Mutating a nanobody against a HigB family toxin

The target is a bacterial type II toxin-antitoxin system HigB family toxin: MRIIAWSTLAAYVEGHPETAVPLTRWRTLLRAAKWASMDDVRRAAPNATVLNAERVKFEVAGGKHRLIVVIDFGRQIAFVKFIGTHGEYDKIDALTVSRF

The starting nanobody, numbered sequentially along its chain, is: QVQLQESGGGLVQAGGSLRLSCATSTHLSSLEDVAWFRQAPGKEREFVAVLYFSFGVTDYANSVKNRFTISRDNAKNTVYLQMNSLKPEDTAVYYCAADKKRSNPGSLDPYYNWGQGTQVTVSS

Predicted complex (target, then binder):
């Protein structure tokens, strides 16, 4: 699966160094994945939460950070919509946020 | 496109060691990352290890932590997987995967480039 944009997450790592390892692992797993449905996401990523038909939340660095992506299964693309602390996540609408 | 060639697989007894090599067609400095995956017969491909160059990050699957080490030789454009204390459960085809650094950092990531794989067989 392909990501747009990893550069957003790489910039976030610079401000939050504890996210470097878990975001690198997340990227590596996602790029090797060929998920066809949310059932594949749930099976492969037990720390993921499926929010709706296209949105997934991932917990990062022991739940201190939240990552939201939109998945287009047909095109095999994950769109980064939000990365932030748990506190920042509580202030946004996870179903509609589009920060990037 | 990066071309990758794995080597160093073979038959080894349990408790033994092997070093896998992933030779790349380009300078390692032009890569974002190199990762190792493995696939046993009838199983899905699983993550083994990753080296992410910009952050200096290495990471390993829990099943191989403290037994496997990813490293590099920039002069040879080669990434290694040192595999110690091998178990029968480590029997698989091992693949390396890599991607080039992006000239446009806000753009869509390409697919991984994959090697052909090298067989590792651990006998009991």
């Amino acid at each position: 699966m392909r990501i747009i944009a990893w550069s957003t997450l790489a910039a976030y790592v610079e401000g939050h160094p504890e996210t470097a390892v878990p975001l690198t692992r997340w990227r590596t797993l996602l790029r090797a994945a060929k998920w066809a449905s949310m059932d594949d996401v749930r099976r492969a990523a037990p720390n993921a939460t499926v929010l709706n038909a296209e949105r997934v939340k991932f917990e990062v660095a022991g739940g201190k950070h939240r990552l939201i992506v939109v998945i287009d299964f047909g095109r095999q693309i994950a769109f980064v919509k939000f990365i932030g602390t748990h506190g920042e996540y509580d202030k946004i609408d996870a179903l509609t946020v589009s920060r990037f | 496109q990066v071309q990758l060639q794995e080597s160093g697989g073979g038959l080894v007894q349990a408790g033994g060691s092997l070093r896998l090599s992933c030779a790349t067609s380009t300078h390692l400095s032009s890569l974002e990352d190199v990762a190792w995956f493995r696939q046993a017969p009838g199983k899905e491909r699983e993550f083994v290890a990753v080296l992410y160059f910009s952050f200096g990050v290495t990471d390993y699957a829990n099943s191989v932590k403290n037994r496997f080490t990813i490293s590099r030789d920039n002069a040879k454009n080669t990434v290694y997987l040192q595999m110690n204390s091998l178990k029968p459960e480590d029997t698989a085809v091992y693949y390396c995967a890599a991607d080039k650094k992006r000239s446009n950092p806000g753009s869509l990531d390409p697919y991984y480039n994959w090697g052909q794989g090298t067989q590792v067989t651990v006998s009991s």

All structures and binding outcomes here come from computation, and none has been measured.

Is the effect of F55V with D59G on affinity positive, negative, or null?

Prediction: Strongly negative. In the starting design, our first baseline, CDR2 residue F55 rests against the target's W6, A10, V13 and A20, while D59 touches target V21 and forms a salt bridge with R25. Valine offers less hydrophobic surface and glycine has no charge, so either loss could matter. The variant has no reliable modelled pose.

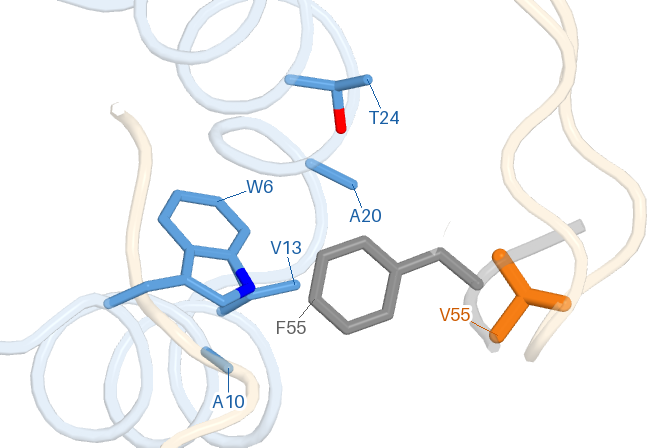
F55V overlaid on the baseline pose near target W6, A10, V13 and A20, with the old side chain gray, the new one orange and target residues blue. These views use one predicted model apiece and draw its polar contacts as dashes; the discussion ignores those that don't recur across predictions.

If D33V and V50H were made, would you call the result a stronger or weaker binder?

Prediction: Much weaker. D33 in CDR1 pairs with the target's R27, and V50 in CDR2 lies against target T24 and T28. Valine cannot make that salt bridge, and histidine may be too bulky for the space beside the helix. No trustworthy pose emerges to test either idea.

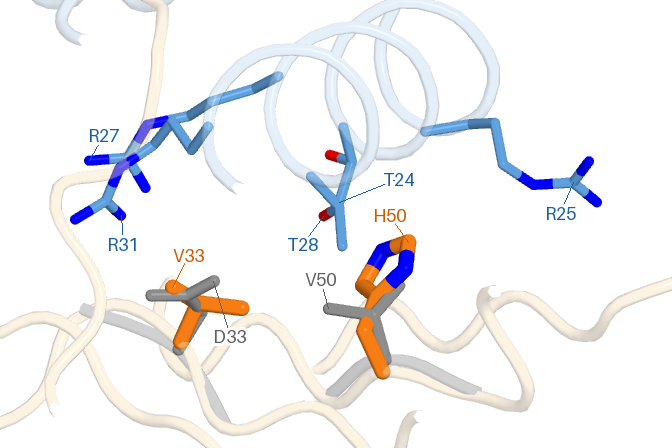
D33V and V50H overlaid on the baseline pose near target T24, R27 and T28.

Does V57Q with D59S improve binding, or is it a liability?

Prediction: It's a serious liability. CDR2 residue V57 covers the target's A20, V21 and T24, a mostly nonpolar patch that may suit glutamine poorly. Serine at 59 also removes the charge facing target R25. Both explanations are inferences, since the variant cannot be placed with confidence.

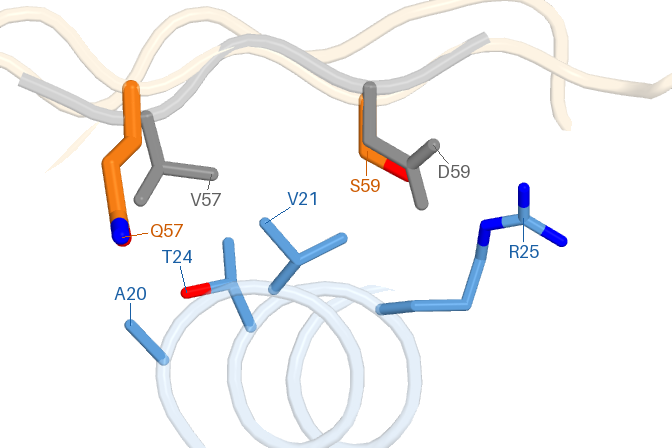
V57Q and D59S overlaid on the baseline pose near target A20, V21, T24 and R25.

Assess whether S107A with P110S damages binding to the target.

Prediction: It doesn't; binding improves, and both CDR3 mutations enter the baseline. Position 107 only grazes the target's I3, I4 and A5, as serine or alanine. Position 110 keeps its backbone hydrogen bond to target R31. These unchanged contacts don't explain the gain, and neither mutation can be credited alone.

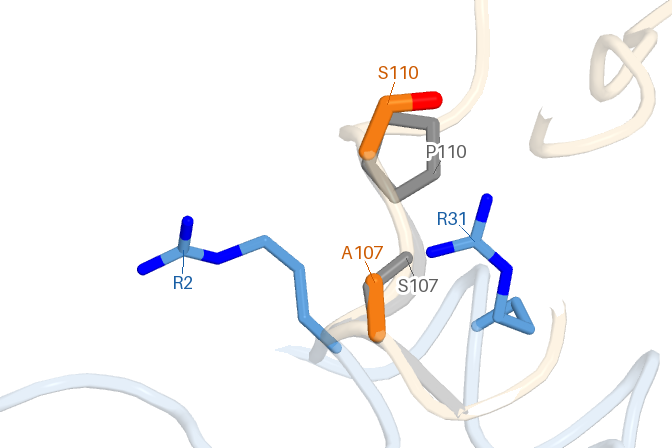
S107A and P110S with target R2 and R31.

What effect do Y52I and L108I have on affinity: positive, negative, or null?

Prediction: Negative, by a wide margin. Y52 in CDR2 hydrogen-bonds to the target's W6 and leans on W6, T24 and R27. L108 in CDR3 nestles against target R2, I4 and I77, all in strands. Isoleucine branches close to the backbone, which may fit either site badly, but there is no dependable pose to inspect.

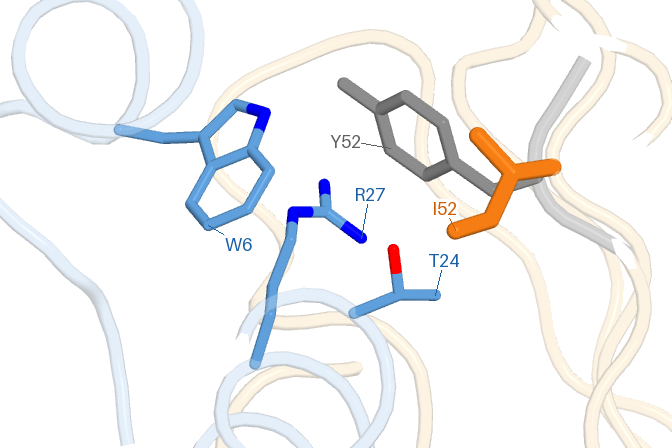
Y52I overlaid on the baseline pose near target W6, T24 and R27.

Would A35V and F55D make a stronger or weaker binder?

Prediction: A far weaker one, with no credible pose. A35 in CDR1 just brushes the target's T28, and valine adds bulk there. Aspartate at 55 replaces a ring with a charge facing the hydrophobic patch around target A10 and V13. Burying that charge is likely to be costly, though A35V may contribute.

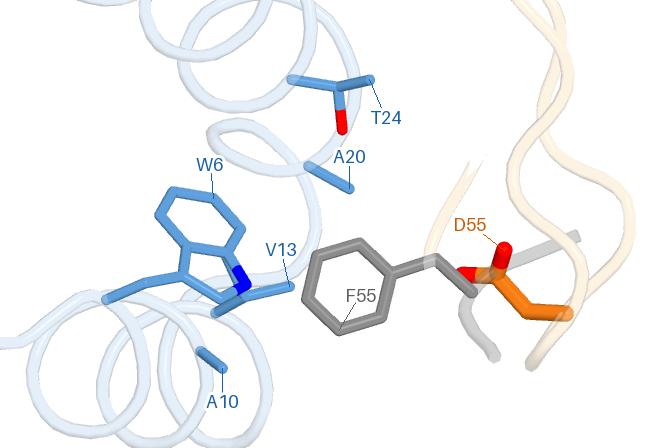
F55D overlaid on the baseline pose near target W6, A10, V13 and A20.

Do E32Y and D109Y improve binding, or are they a liability?

Prediction: They are a major liability. E32 in CDR1 makes only light contact with the target's W6 and R27. D109 in CDR3 does more: it touches target R2, I3 and R31, shares a backbone hydrogen bond with I3, and forms a salt bridge with R31. Removing these acids from an arginine-rich surface may explain why no convincing pose remains.

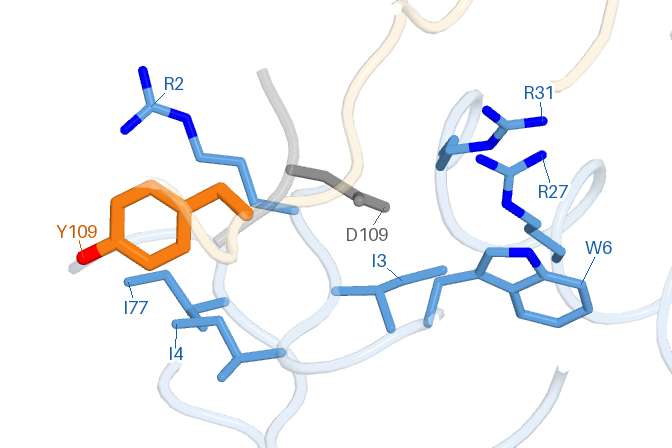
D109Y among target R2, I3, R27 and R31.

Assess whether P105V with Y111M damages binding.

Prediction: It does; binding suffers. In CDR3, P105's backbone hydrogen bond to the target's S7 gives way to a glancing contact from valine, while M111 still meets target R2 as the tyrosine did. The salt bridges also shuffle, with binder D33 switching from target R27 to R31 and binder D99 losing R27. Proline may have helped hold the loop in shape.

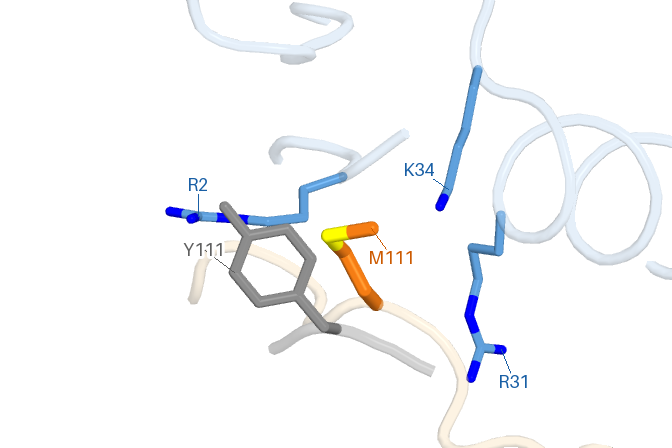
Y111M with target R2, R31 and K34.

Is the effect of D99Q with P105L positive, negative, or null?

Prediction: Sharply negative. D99 in CDR3 forms salt bridges with both R27 and R31 of the target. Glutamine can hydrogen-bond but cannot offset their charge, and leucine removes the proline that bonds through its backbone to target S7. With the pose uncertain, the causes cannot be separated.

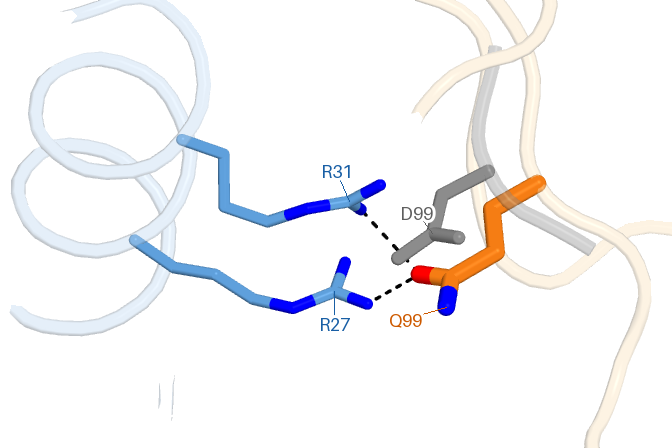
D99Q with target R27 and R31.

If F55L and Y112P were made, would the binder be stronger or weaker?

Prediction: Much weaker. L55 leaves the target patch that phenylalanine covered and merely skims T24. In CDR3, Y112 lay against target R31 and A32, whereas proline hardly reaches R31. Binder F47 also loses target L29, and binder E44 comes near the like-charged target D40. Lost aromatic packing is a plausible cause at both mutated sites.

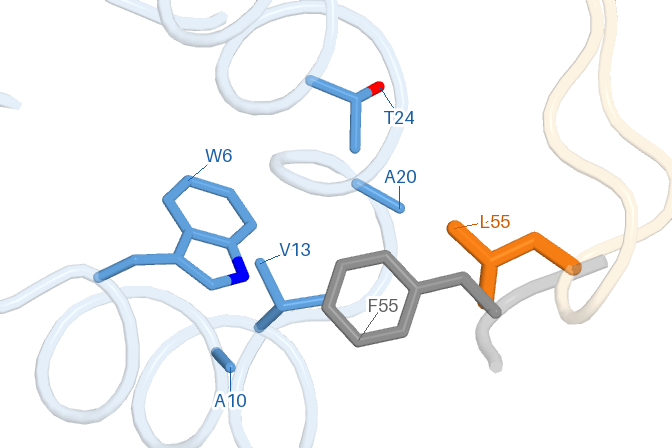
F55L with target W6, A10, V13, A20 and T24.

Does L108V with Y111Q help binding, or is it a liability?

Prediction: It's a heavy liability. The shorter V108 keeps the target's R2 and I4 but no longer reaches I77. Q111 still contacts target R2, though without a ring to lay against the arginine, and binder D109 loses its hold on R2. Together these suggest a looser grip on the target's strands.

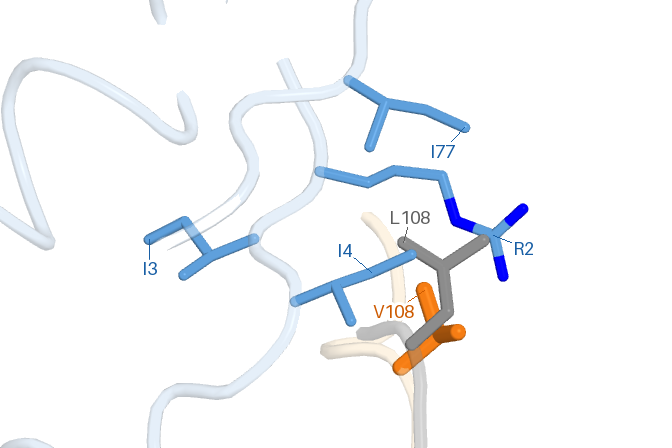
L108V with target R2, I3, I4 and I77.

Assess whether Y52F with A107V harms binding.

Prediction: It does, severely. F52 preserves the packing against the target's W6, T24 and R27 but lacks the hydroxyl that bonded to W6, and binder V50 slips off T24. V107 stays at the fringe of target I3, I4 and A5. Keeping a ring without its polar partner may be unfavorable, but the added bulk at 107 could equally be responsible.

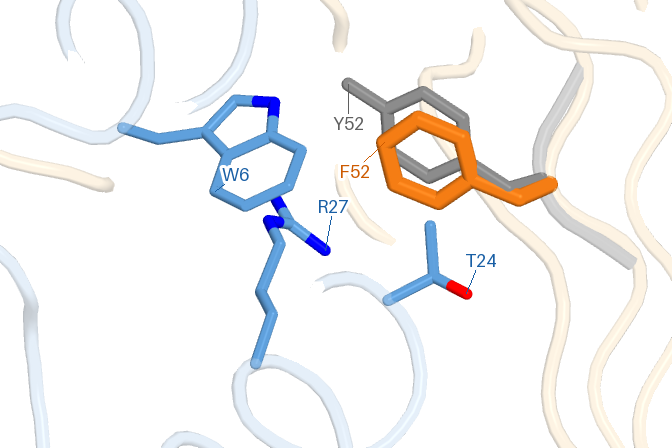
Y52F with target W6, T24 and R27.

Is the effect of Y52H with Y111Q on affinity positive, negative, or null?

Prediction: Strongly negative. The nanobody settles into a different pose. H52 abandons the target's W6 and R27, lying instead against V21, T24 and R25 and hydrogen-bonding to T24. Q111 loses target R2 and finds no lasting partner. The new contacts apparently do not make up for the old arrangement.

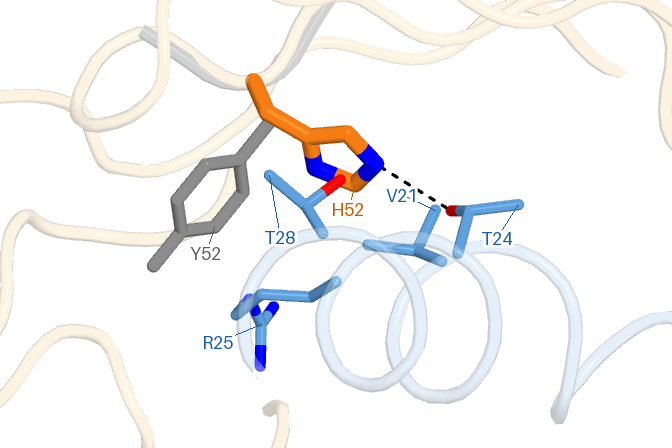
Y52H near target V21, T24, R25 and T28, with the baseline binder overlaid on the new pose.

With D59E and S110D, would you call the binder stronger or weaker?

Prediction: Far weaker. E59 keeps the contact with the target's V21 and the salt bridge to R25, and adds packing against R25. D110 retains the backbone hydrogen bond to target R31. The contacts don't account for the drop, a reminder that a preserved salt bridge guarantees little.

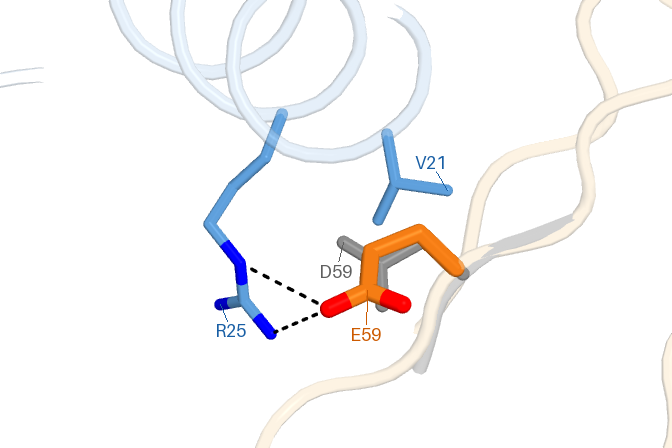
D59E with target V21 and R25.

Does V57L with D109F improve binding, or is it a liability?

Prediction: It's a large liability, and no reliable pose is found. Leucine stays hydrophobic but may crowd the target's A20, V21 and T24, where valine fits. Phenylalanine removes the charge that D109 presents to target R31. As in the step with D109Y, an aromatic here accompanies a steep fall, though neither step isolates it.

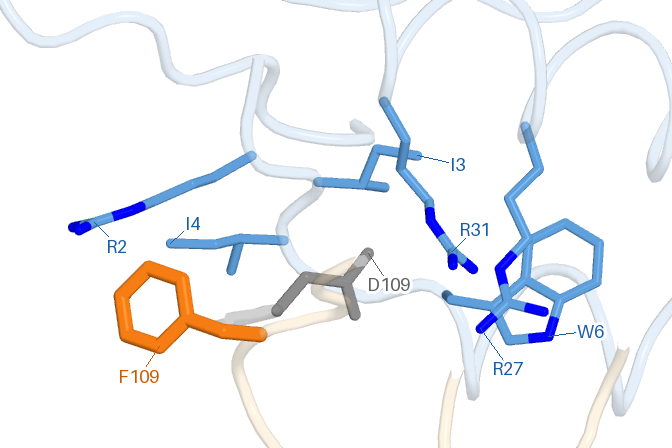
D109F among target R2, I3, R27 and R31.

Assess whether D99S with L108Y damages binding.

Prediction: It does; binding suffers greatly. S99 offers a hydrogen bond to the target's R31 in place of salt bridges to R27 and R31. Y108 touches target R2 and I4 but, despite its size, misses I77. Other binder acids regroup around the arginines, seemingly without compensating. Both charge at 99 and shape at 108 may matter.

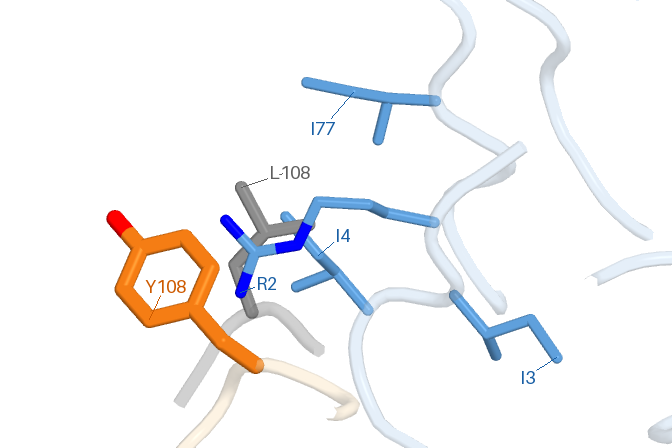
L108Y with target R2, I3, I4 and I77.

Is the effect of V50T with Y52S positive, negative, or null?

Prediction: Positive, and both mutations join the baseline. T50, about the size of valine, gives up the target's T24 but keeps T28 and adds a hydrogen bond to it. S52 retains only target T24. Binder E32 now hydrogen-bonds to target W6 and rests on R27, taking over roles of the tyrosine, and binder D59 gains packing against R25. Removing the ring may make room for E32, though the gain belongs to the pair.

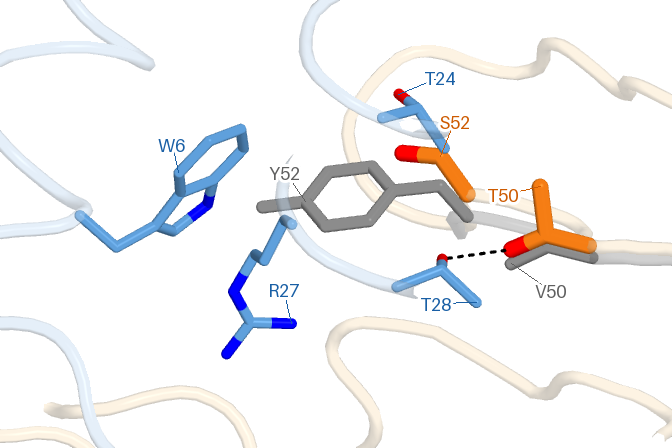
V50T and Y52S with target W6, T24, R27 and T28.

If D59E and L108V were made on this baseline, would the binder be stronger or weaker?

Prediction: Much weaker. E59 reproduces aspartate's contacts with the target's V21 and R25, while V108 again falls short of target I77. That gap is the visible suspect, but both mutations have appeared in earlier steps with large predicted losses, so neither is cleared.

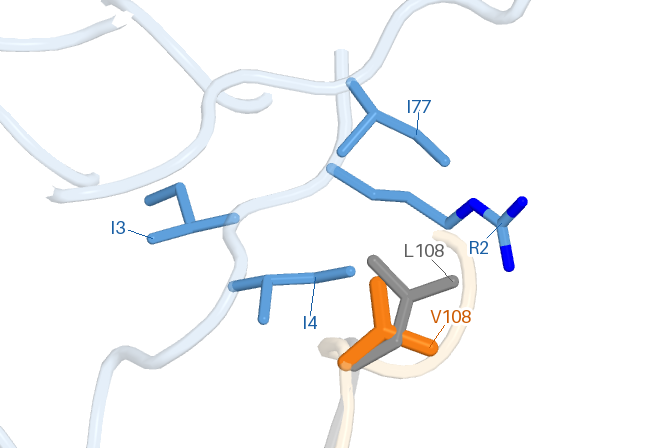
L108V with target R2, I3, I4 and I77.

Does D109E with S110A improve binding, or is it a liability?

Prediction: Neither; it's about neutral, and the baseline stays. E109 keeps the backbone hydrogen bond to the target's I3 and the salt bridges to R27 and R31, trading packing on R2 and I3 for W6. A110 still bonds to target R31 through its backbone. Preserving both charge and backbone bonds probably explains the tolerance.

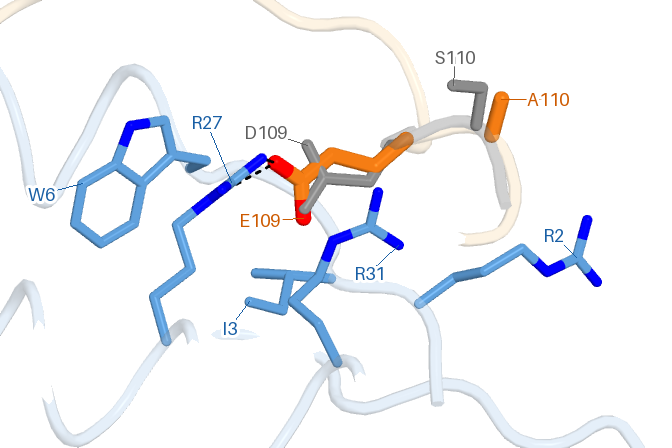
D109E and S110A with target R2, I3, W6, R27 and R31.

The best design carries V50T, Y52S, S107A and P110S, has a confidently modelled interface, and is predicted to bind better than the start: QVQLQESGGGLVQAGGSLRLSCATSTHLSSLEDVAWFRQAPGKEREFVATLSFSFGVTDYANSVKNRFTISRDNAKNTVYLQMNSLKPEDTAVYYCAADKKRSNPGALDSYYNWGQGTQVTVSS

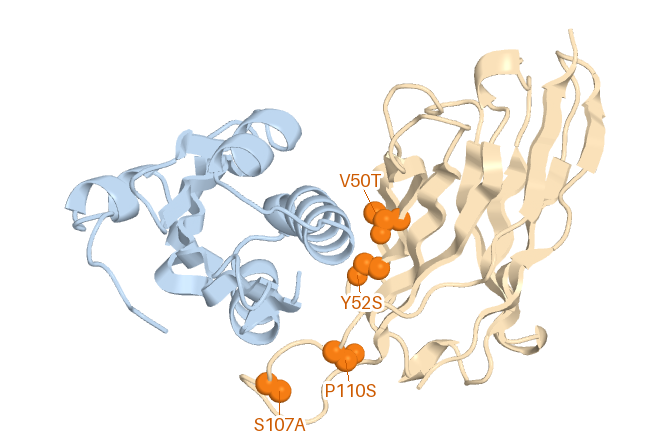
The final complex, with the target pale blue, the binder pale orange and side chains that differ from the start as orange spheres.

So what does this target want from a binder? Every step changes two residues, so preferences at single positions are inferences. The predictions favor acids facing its helical arginines: binder D33, D99 and an aspartate or glutamate at 109 for R27 and R31, and D59 for R25. They favor the ring of binder F55 on target W6, A10, V13 and A20, a compact V57 beside it, and L108 reaching I77 in the strands. Binder Y111 and Y112 cover target R2 and R31, while the unmutated framework residues F37, F47 and W114 cover the stretch from target R25 to A32.

Small hydroxyl side chains at binder positions 50 and 52 are favored together, with E32 bonding to target W6. So is A107 paired with S110, in a loop whose backbone bonds to target I3, S7 and R31. The predictions argue against neutralizing the acids, shrinking or charging F55, enlarging V57, or replacing P105 or L108. Even conservative swaps such as D59E and L108I appear only in designs expected to bind much more weakly.